# Designing a minibinder against Nucleolar

A tyrosine stands out at the binding site of the target, Nucleolar, from Neocallimastigaceae. It offers both a ring to pack against and a hydroxyl for hydrogen bonding, on a largely helical surface where hydrophobic side chains lie beside a cluster of charged ones.

The target sequence, which may be one domain of the protein: MVEKSNNNFGKKLASTDKKTRDNAVKSLSKFLSHKKNLSDLELLKLWKGLFYCYWMSDKQLIQQQLANQLGSLLLKIPNEMVFKFLRAFWKIIISEWNGLDRLRIDKYYYLMRRMHYYTFKFLEKVNWRKQYVLEYVDLYDTGPLCFLNDKIPRAIHYHICEVFFQIFEEAVEKSVPKKAFQKLLEPFIDIVTFSFDFILIEHATSEIFLYLYKQLSKGKFLLMQKKI

The starting design, an 86-residue minibinder: MTRSRRSRRRSSRARYRELREELKALAERFDEMVENGATLDELADLFEEFLERIMAAPDLSDDVDPEVLLDLRMYAKEGLRKFLSF

Predicted structure:
């Protein structure tokens, strides 16, 4: 079943014409900003349409531009819509993952990385306020990093571990409050302490925890408590 | 065969308690090292040892008492938070 109105945003966002893409981002931002309280189901239908249009994009440059334009919406829509939009994204990615062939899977890994990048940019934009940090942790712990739900593809868990600090380092330009940073680590703490997937535990151990200590000893990551 | 399973559970439960004491000792060494001014490089070796102990736990637990396993996992979780408080 094709969702005509939702597919229209995706087609314009995947256009080879930059002006068409820029206008589509503005239109989608306005749509997401309307006070009419988009339901979770409406956001799922939107993301299903966007997923299909991204599927149909064949040129790597257009795929990269579309991924960044979709992610940039996290910085342009109302703060209260950000995690609703993100949660729908992850639900669609997870539900459609097993239908991806080997030729397409890399562009969806790229899309996931850019969405995560802009998630960190959003958290920085709101100065790591506790309410949004906790929404991030809930989203990831119950979604893409939820190791208790066998319907979540393990490849998503592994990829997030592999690229987490690469994305964090690329996205975050300012110091991060220590307590906020510690909360970002909670899904990985849960993996190492509660998972029965030894491969996943090894990923979190080496790529998150041992990597972190090594970088901190080199003076990396300005993880400071804010001073008055 | 019930006796055999009960014996494995008691053996696994004892091994889990031993592991919990090892994690406790490592967490106490962390506190001592921090108090004595240890560098992050020095603490990193201890942290790696702590993580290796946690990674050993699932191999021990095929017939595990759920309450003992939960206690160990919660203790390990609090220990990780301690190592990450730095």

All structures and binding outcomes here are computed estimates, and none has been measured.

At the start, the binder's second helix runs from target Ser217 and Tyr213 to Phe198. Its third helix covers target Ile189 and Thr193 and forms salt bridges with Glu186 and Asp190. Each trial changes the baseline, meaning the best design so far. Residues numbered up to 86 below are the binder's, and those from 178 upward are the target's.

## Around the target's Tyr213

Trial 1. How does changing phenylalanine 30 to histidine fare against the target, compared with the starting design?

Prediction: It fares better. Binder Phe30, in the first helix, only grazes target Tyr213, and the more polar histidine makes no lasting contact. Elsewhere, Ile54 gains packing against target Thr193, while Ser85 loses a backbone hydrogen bond to target Lys178. These shifts do not clearly explain the gain, which may be indirect. His30 is carried forward into the baseline.

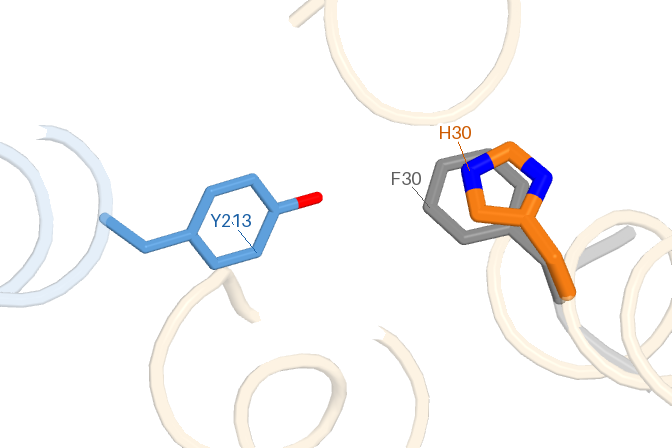
Phenylalanine 30 (gray) to histidine (orange), with target Tyr213 in blue. The close-ups each come from a single predicted structure, whose polar contacts are dashed; a bond that most other predictions lack is treated as absent in the text.

Trial 2. Where does a variant with leucine 40 to methionine, phenylalanine 47 to alanine and aspartate 59 to alanine stand relative to the baseline?

Prediction: Behind it. All three positions lie in the second helix. Met40 keeps target Leu216 but trades Tyr213 for Ser217, Ala47 keeps Tyr213 but loses Phe209, and Ala59 gives up a faint touch on Phe198. Binder Ala44 gains contact with Tyr213, while Leu51 and Met55 lose some packing. Removing the Phe47 ring may leave a hydrophobic gap, though this trial cannot single it out. The baseline stays.

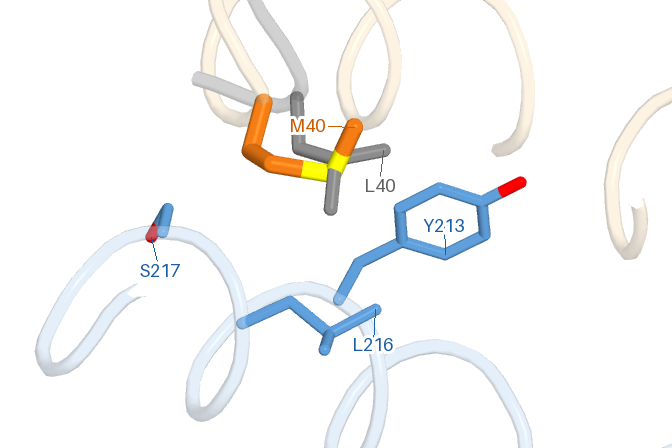
Leucine 40 to methionine, with target Tyr213, Leu216 and Ser217.

## The binder's C-terminal end and its surroundings

Trial 3. Does changing phenylalanine 83 to tyrosine leave binding intact?

Prediction: No, it severely impairs modelled binding. Near the end of the third helix, either residue makes a backbone hydrogen bond with target Tyr213, and the only loss is binder Ile54's packing against target Thr193. The contacts do not account for so large a drop, although the added hydroxyl might be hard to accommodate. The change is dropped.

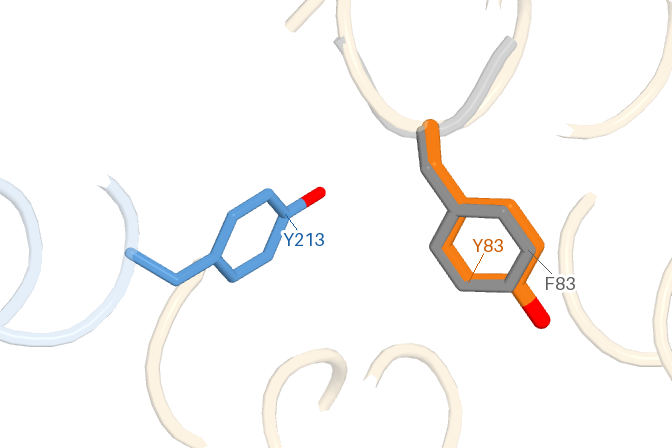
Phenylalanine 83 to tyrosine, beside target Tyr213.

Trial 4. With a change of serine 85 to aspartate, would the binder lose its grip?

Prediction: No, its expected grip stays about the same. In the terminal loop, Ser85 only brushes target Lys178 and Gln182. The negatively charged aspartate forms a salt bridge with the lysine and a hydrogen bond with the glutamine. Binder Pro58 gains packing, while Met55 and Leu80 lose some. The new polar bonds may do little more than repay the cost of displacing water. Ser85 stays.

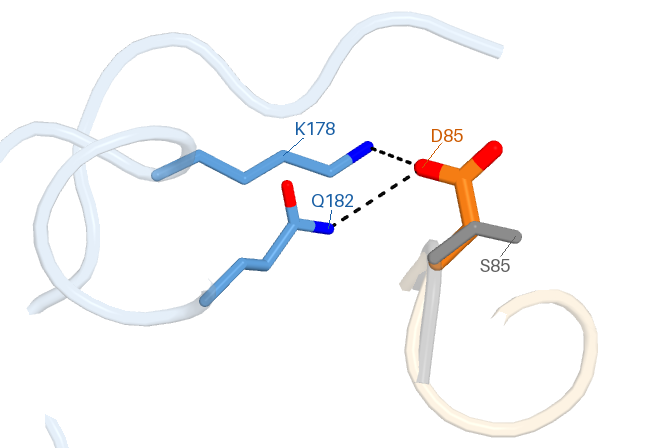
Serine 85 to aspartate, with target Lys178 and Gln182.

## Along the second and third helices

Trial 5. Would changing leucine 40 to methionine, aspartate 59 to alanine and phenylalanine 83 to methionine make the design bind any differently?

Prediction: Yes, it is predicted to bind more strongly. Flexible Met40 keeps target Tyr213 and Leu216 and also reaches Ser217. Ala59 loses its light contact with Phe198, and Met83 only skims Tyr213, without the backbone hydrogen bond. Binder Leu43 and Ala44 now settle against Tyr213, Leu51 moves from target Phe209 and Leu210 to Val192, and Glu48 loses its packing against Leu210.

Closer packing around Tyr213 may help, but no single change can be credited. Trial 2 shares Met40 and Ala59, so the difference presumably comes from keeping Phe47, introducing Met83, or both. All three changes join His30 in the baseline.

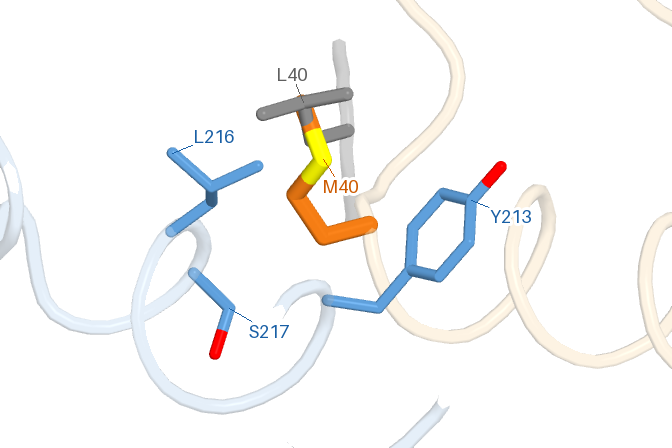
Leucine 40 to methionine, shown against target Tyr213, Leu216 and Ser217.

Trial 6. How does the design fare with methionine 40 to tryptophan, leucine 70 to phenylalanine and lysine 77 to serine?

Prediction: It fares far worse. Bulky Trp40 keeps target Leu216 and Ser217 but loses Tyr213. In the third helix, Phe70 rests against target Phe194, which the leucine hardly reaches. Ser77 touches Thr193 but lacks the lysine's salt bridges to Glu186 and Asp190 and its packing against Ile189 and Phe194. Losing that charge pairing is a plausible cause, though it is not isolated here. None of the changes is kept.

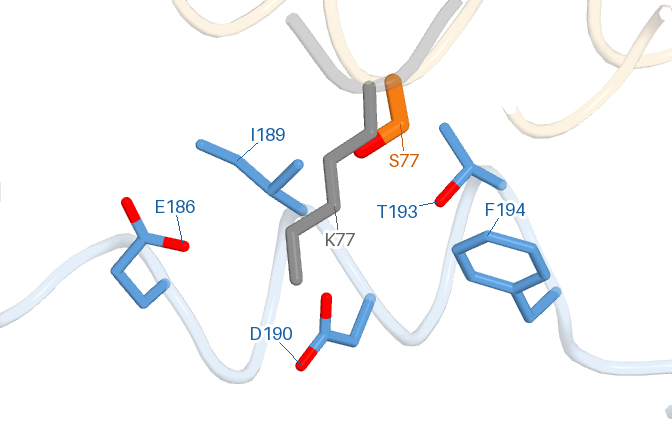
Lysine 77 to serine, with target Glu186, Ile189, Asp190, Thr193 and Phe194.

Trial 7. Where does changing proline 58 to leucine place the design relative to the baseline?

Prediction: About level with it. Late in the second helix, Pro58 lies against target Phe196, whereas leucine lies against Phe198. Binder Glu48 also regains packing with target Leu210. Swapping one aromatic partner for another seems an even exchange, and Pro58 stays.

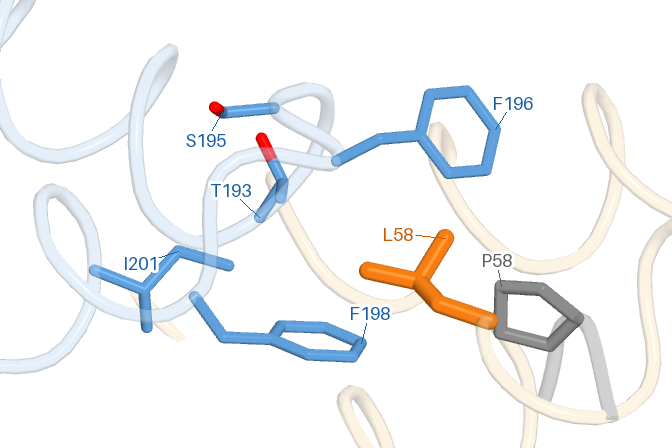
Proline 58 to leucine, near target Phe196, Phe198 and Ile201.

Trial 8. Is binding preserved on changing alanine 44 to methionine?

Prediction: Yes, computed binding is essentially untouched. From the second helix, Ala44 meets target Tyr213, and the longer methionine adds Leu210 and Lys214. However, binder Leu43 loses Tyr213 and Ser85 loses its backbone hydrogen bond to target Lys178. The gains and losses may cancel, and the baseline keeps Ala44.

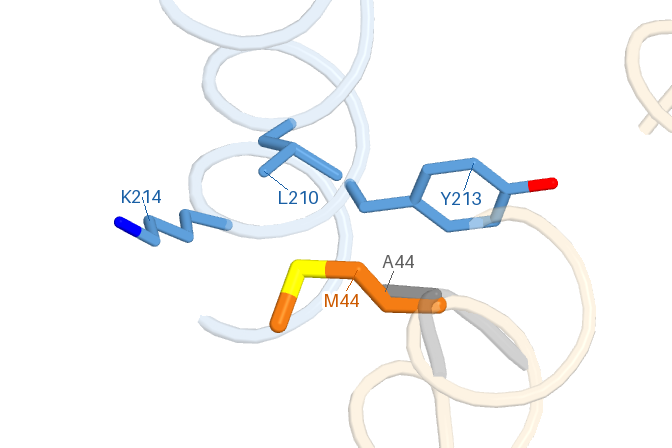
Alanine 44 to methionine, with target Leu210, Tyr213 and Lys214.

Trial 9. Would the binder lose its grip with phenylalanine 47 to tyrosine, glutamate 48 to valine and phenylalanine 86 to tryptophan?

Prediction: Yes, its modelled grip loosens greatly. Tyr47 retains target Phe209 and Tyr213, and Val48, like the glutamate, scarcely meets Leu210. At the binder's tip, Trp86 keeps Leu216 and the backbone hydrogen bond to Lys178, but exchanges Leu212 and Tyr213 for Phe181. Binder Leu43 also loses Tyr213, and Lys77 loses its salt bridge to target Glu186. The larger terminal ring may fit poorly, but any of the three changes could contribute. All are discarded.

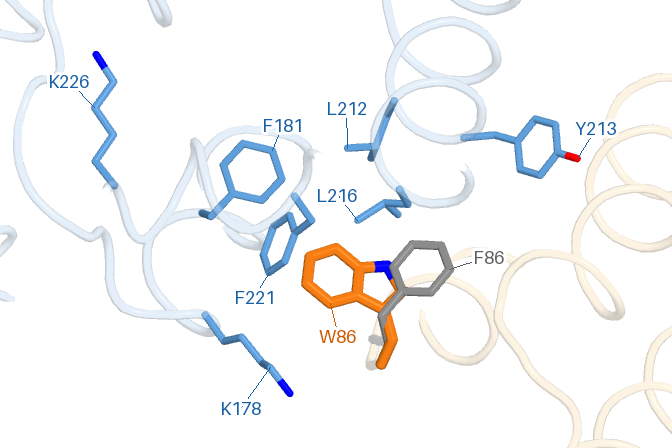
Phenylalanine 86 to tryptophan, among target Lys178, Phe181, Leu212, Tyr213 and Leu216.

## The target's acidic patch and Phe194

Trial 10. Would changing arginine 73 to methionine alter how strongly the design binds?

Prediction: No, predicted binding is about the same. Arg73, in the third helix, donates a hydrogen bond to the backbone of target Thr193 and leans on Phe194. Methionine gives up that bond but packs against both residues, suggesting that a long nonpolar side chain can stand in for the charged one. Arg73 stays.

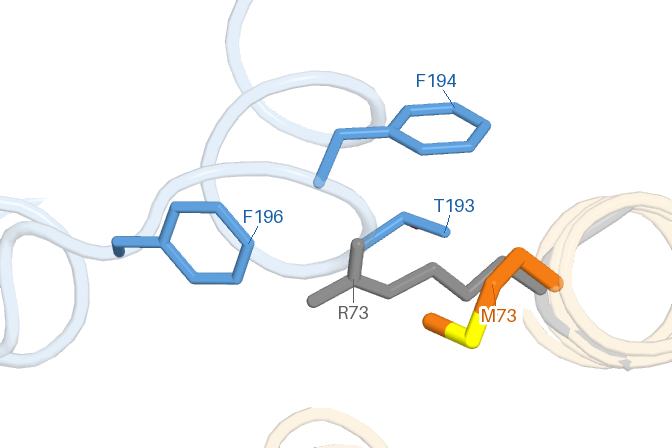
Arginine 73 to methionine, with target Thr193, Phe194 and Phe196.

Trial 11. How does changing lysine 77 to phenylalanine fare compared with the baseline?

Prediction: It fares far worse. Lys77 pairs its positive tip with target Glu186 and Asp190 and also packs against Ile189 and Phe194. The variant cannot be placed reliably on the target, so its contacts are unknown. A rigid, uncharged ring cannot form those salt bridges, which suggests that hydrophobicity alone is not enough here. Lys77 stays.

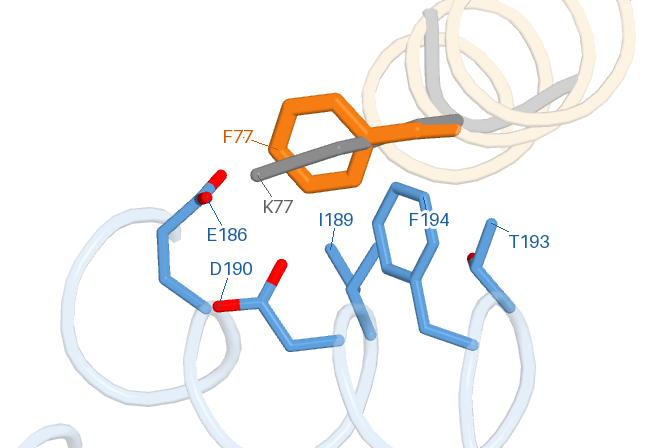
Lysine 77 to phenylalanine, overlaid on the baseline's pose, with target Glu186, Ile189, Asp190 and Phe194.

Trial 12. Where does a variant with leucine 51 to tryptophan, lysine 77 to arginine and phenylalanine 86 to glutamate stand?

Prediction: Far behind the baseline. No dependable bound arrangement emerges, so only the old contacts offer clues. Tryptophan may crowd the spot where Leu51 meets target Val192 and Thr205. Glutamate brings a charge to where Phe86 meets target Leu212, Tyr213 and Leu216. Arginine preserves the positive charge facing Glu186 and Asp190, but its own effect cannot be separated from the others. The baseline is unchanged.

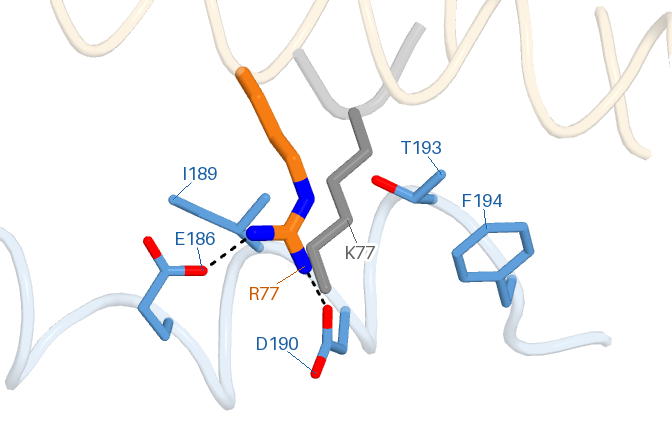
Lysine 77 to arginine, with target Glu186, Ile189, Asp190, Thr193 and Phe194.

## The terminal loop and the Tyr213 patch

Trial 13. Does binding stay intact with histidine 30 to isoleucine, serine 85 to tryptophan and phenylalanine 86 to leucine?

Prediction: No, expected binding is badly impaired. In the baseline, His30 lightly touches target Tyr213, both loop residues make backbone hydrogen bonds to target Lys178, and Phe86 nestles against Leu212, Tyr213 and Leu216. The variant's position on the target is too uncertain to assign contacts. Adding bulk at 85 while removing the ring at 86 might unseat the loop, though Ile30 could also matter. None is carried forward.

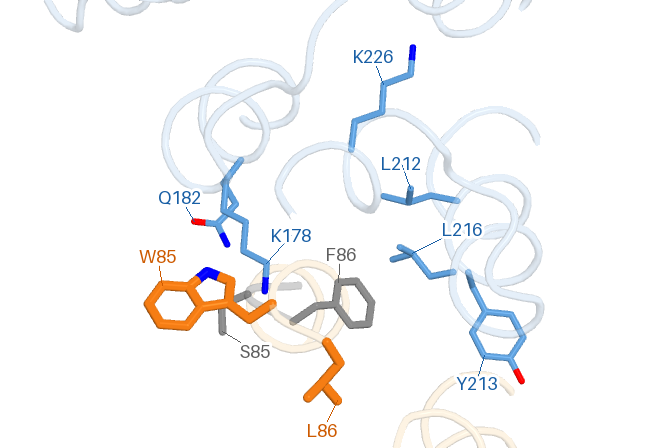
Phenylalanine 86 to leucine and serine 85 to tryptophan, with target Lys178, Gln182, Leu212, Tyr213 and Leu216.

Trial 14. Would changing leucine 43 to arginine cost the binder any grip?

Prediction: Yes, its computed grip loosens sharply. Leu43, in the second helix, presses against target Tyr213, which arginine only grazes. Binder Ala44 also loses Tyr213, Leu51 loses target Val192, and Ser85 loses its bond to Lys178, although new contacts form with target Leu210 and Ser217. A long, charged side chain probably disturbs this hydrophobic cluster and shifts the helix. Leu43 stays.

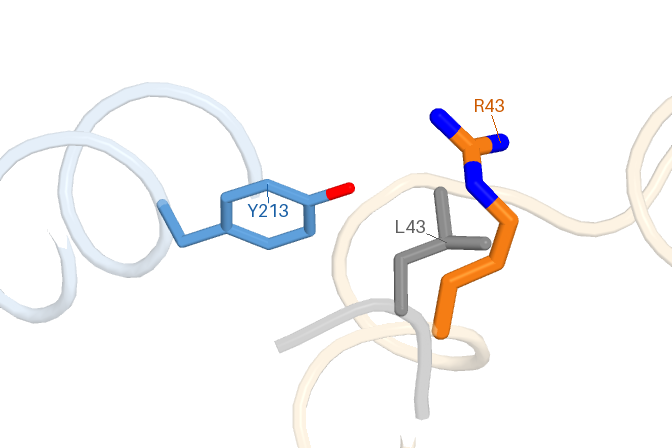
Leucine 43 to arginine, beside target Tyr213.

Trial 15. Would the design bind any differently after changing phenylalanine 86 to tyrosine?

Prediction: Yes, it is expected to bind far more weakly. The backbone hydrogen bond to target Lys178 survives, but the ring's packing against Leu212, Tyr213 and Leu216 disappears. Since the only addition is a hydroxyl, this mostly nonpolar niche seems not to tolerate the extra length or polarity. Phe86 stays.

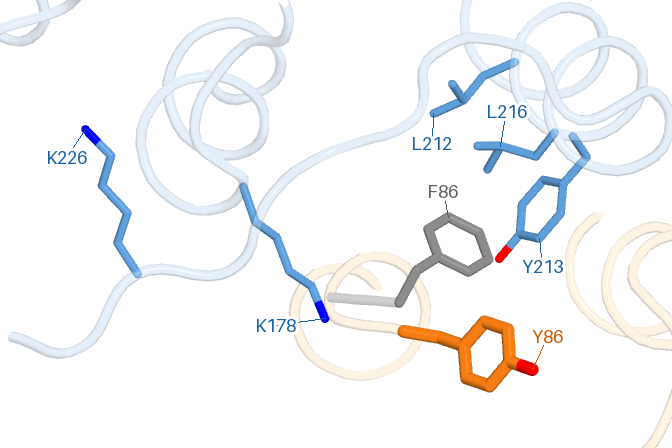
Phenylalanine 86 to tyrosine, with target Lys178, Leu212, Tyr213 and Leu216.

## From Tyr213 to the acidic patch

Trial 16. How does the design fare with leucine 43 to glycine, arginine 73 to glutamine and lysine 77 to arginine?

Prediction: It fares far worse. Gln73 and Arg77 keep their predecessors' contacts, including the hydrogen bond and salt bridges, and both add packing against target Thr193. Gly43 hardly reaches target Tyr213, binder Met40 loses Tyr213 and Leu216, and Leu51 loses Val192. Glycine removes a side chain and tends to destabilize helices, making it the likeliest cause, though it is not tested alone. The baseline stays.

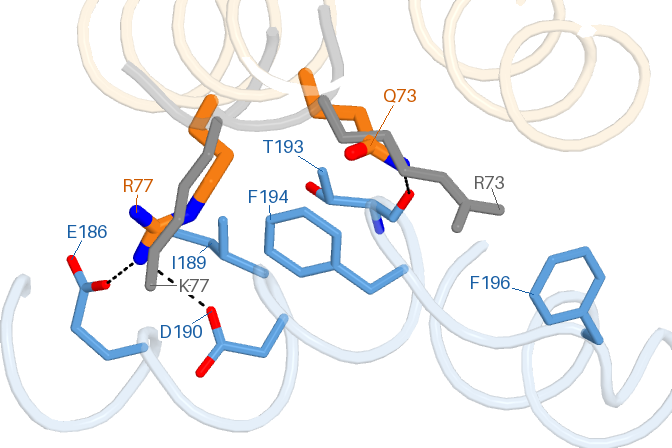
Lysine 77 to arginine and arginine 73 to glutamine, with target Glu186, Asp190, Thr193 and Phe194.

## The whole interface

The best design overall comes from trial 5 and has a confidently predicted interface. It carries phenylalanine 30 to histidine, leucine 40 to methionine, aspartate 59 to alanine and phenylalanine 83 to methionine.

Its sequence: MTRSRRSRRRSSRARYRELREELKALAERHDEMVENGATMDELADLFEEFLERIMAAPALSDDVDPEVLLDLRMYAKEGLRKMLSF

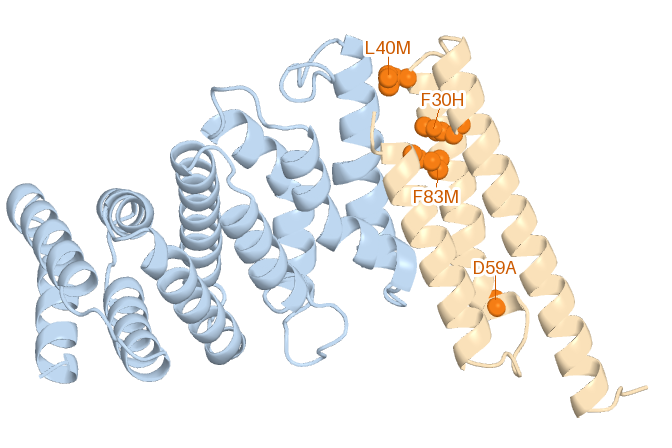
The final complex, with the target pale blue, the binder pale orange and the side chains that differ from the start as orange spheres.

The predictions favor a binder that surrounds target Tyr213 with nonpolar side chains, here Met40, Leu43, Ala44, Phe47, Leu84 and Phe86. Binder Leu51, Met55 and Leu80 extend that hydrophobic face. They also favor a long, positively charged residue at 77, facing target Glu186 and Asp190, alongside binder Arg81. Single changes support Leu43, Lys77 and Phe86 most directly, and favor histidine over phenylalanine at the peripheral position 30.

Binder positions 44, 58, 73 and 85 each accept the one replacement tried alone, without clear gain even where contacts are added. The predictions argue against arginine at 43, phenylalanine at 77 and tyrosine at 83 or 86. Less certainly, because those changes come in groups, they also disfavor shrinking 43, 47 or 77, enlarging 51, and the other replacements tried for Phe86.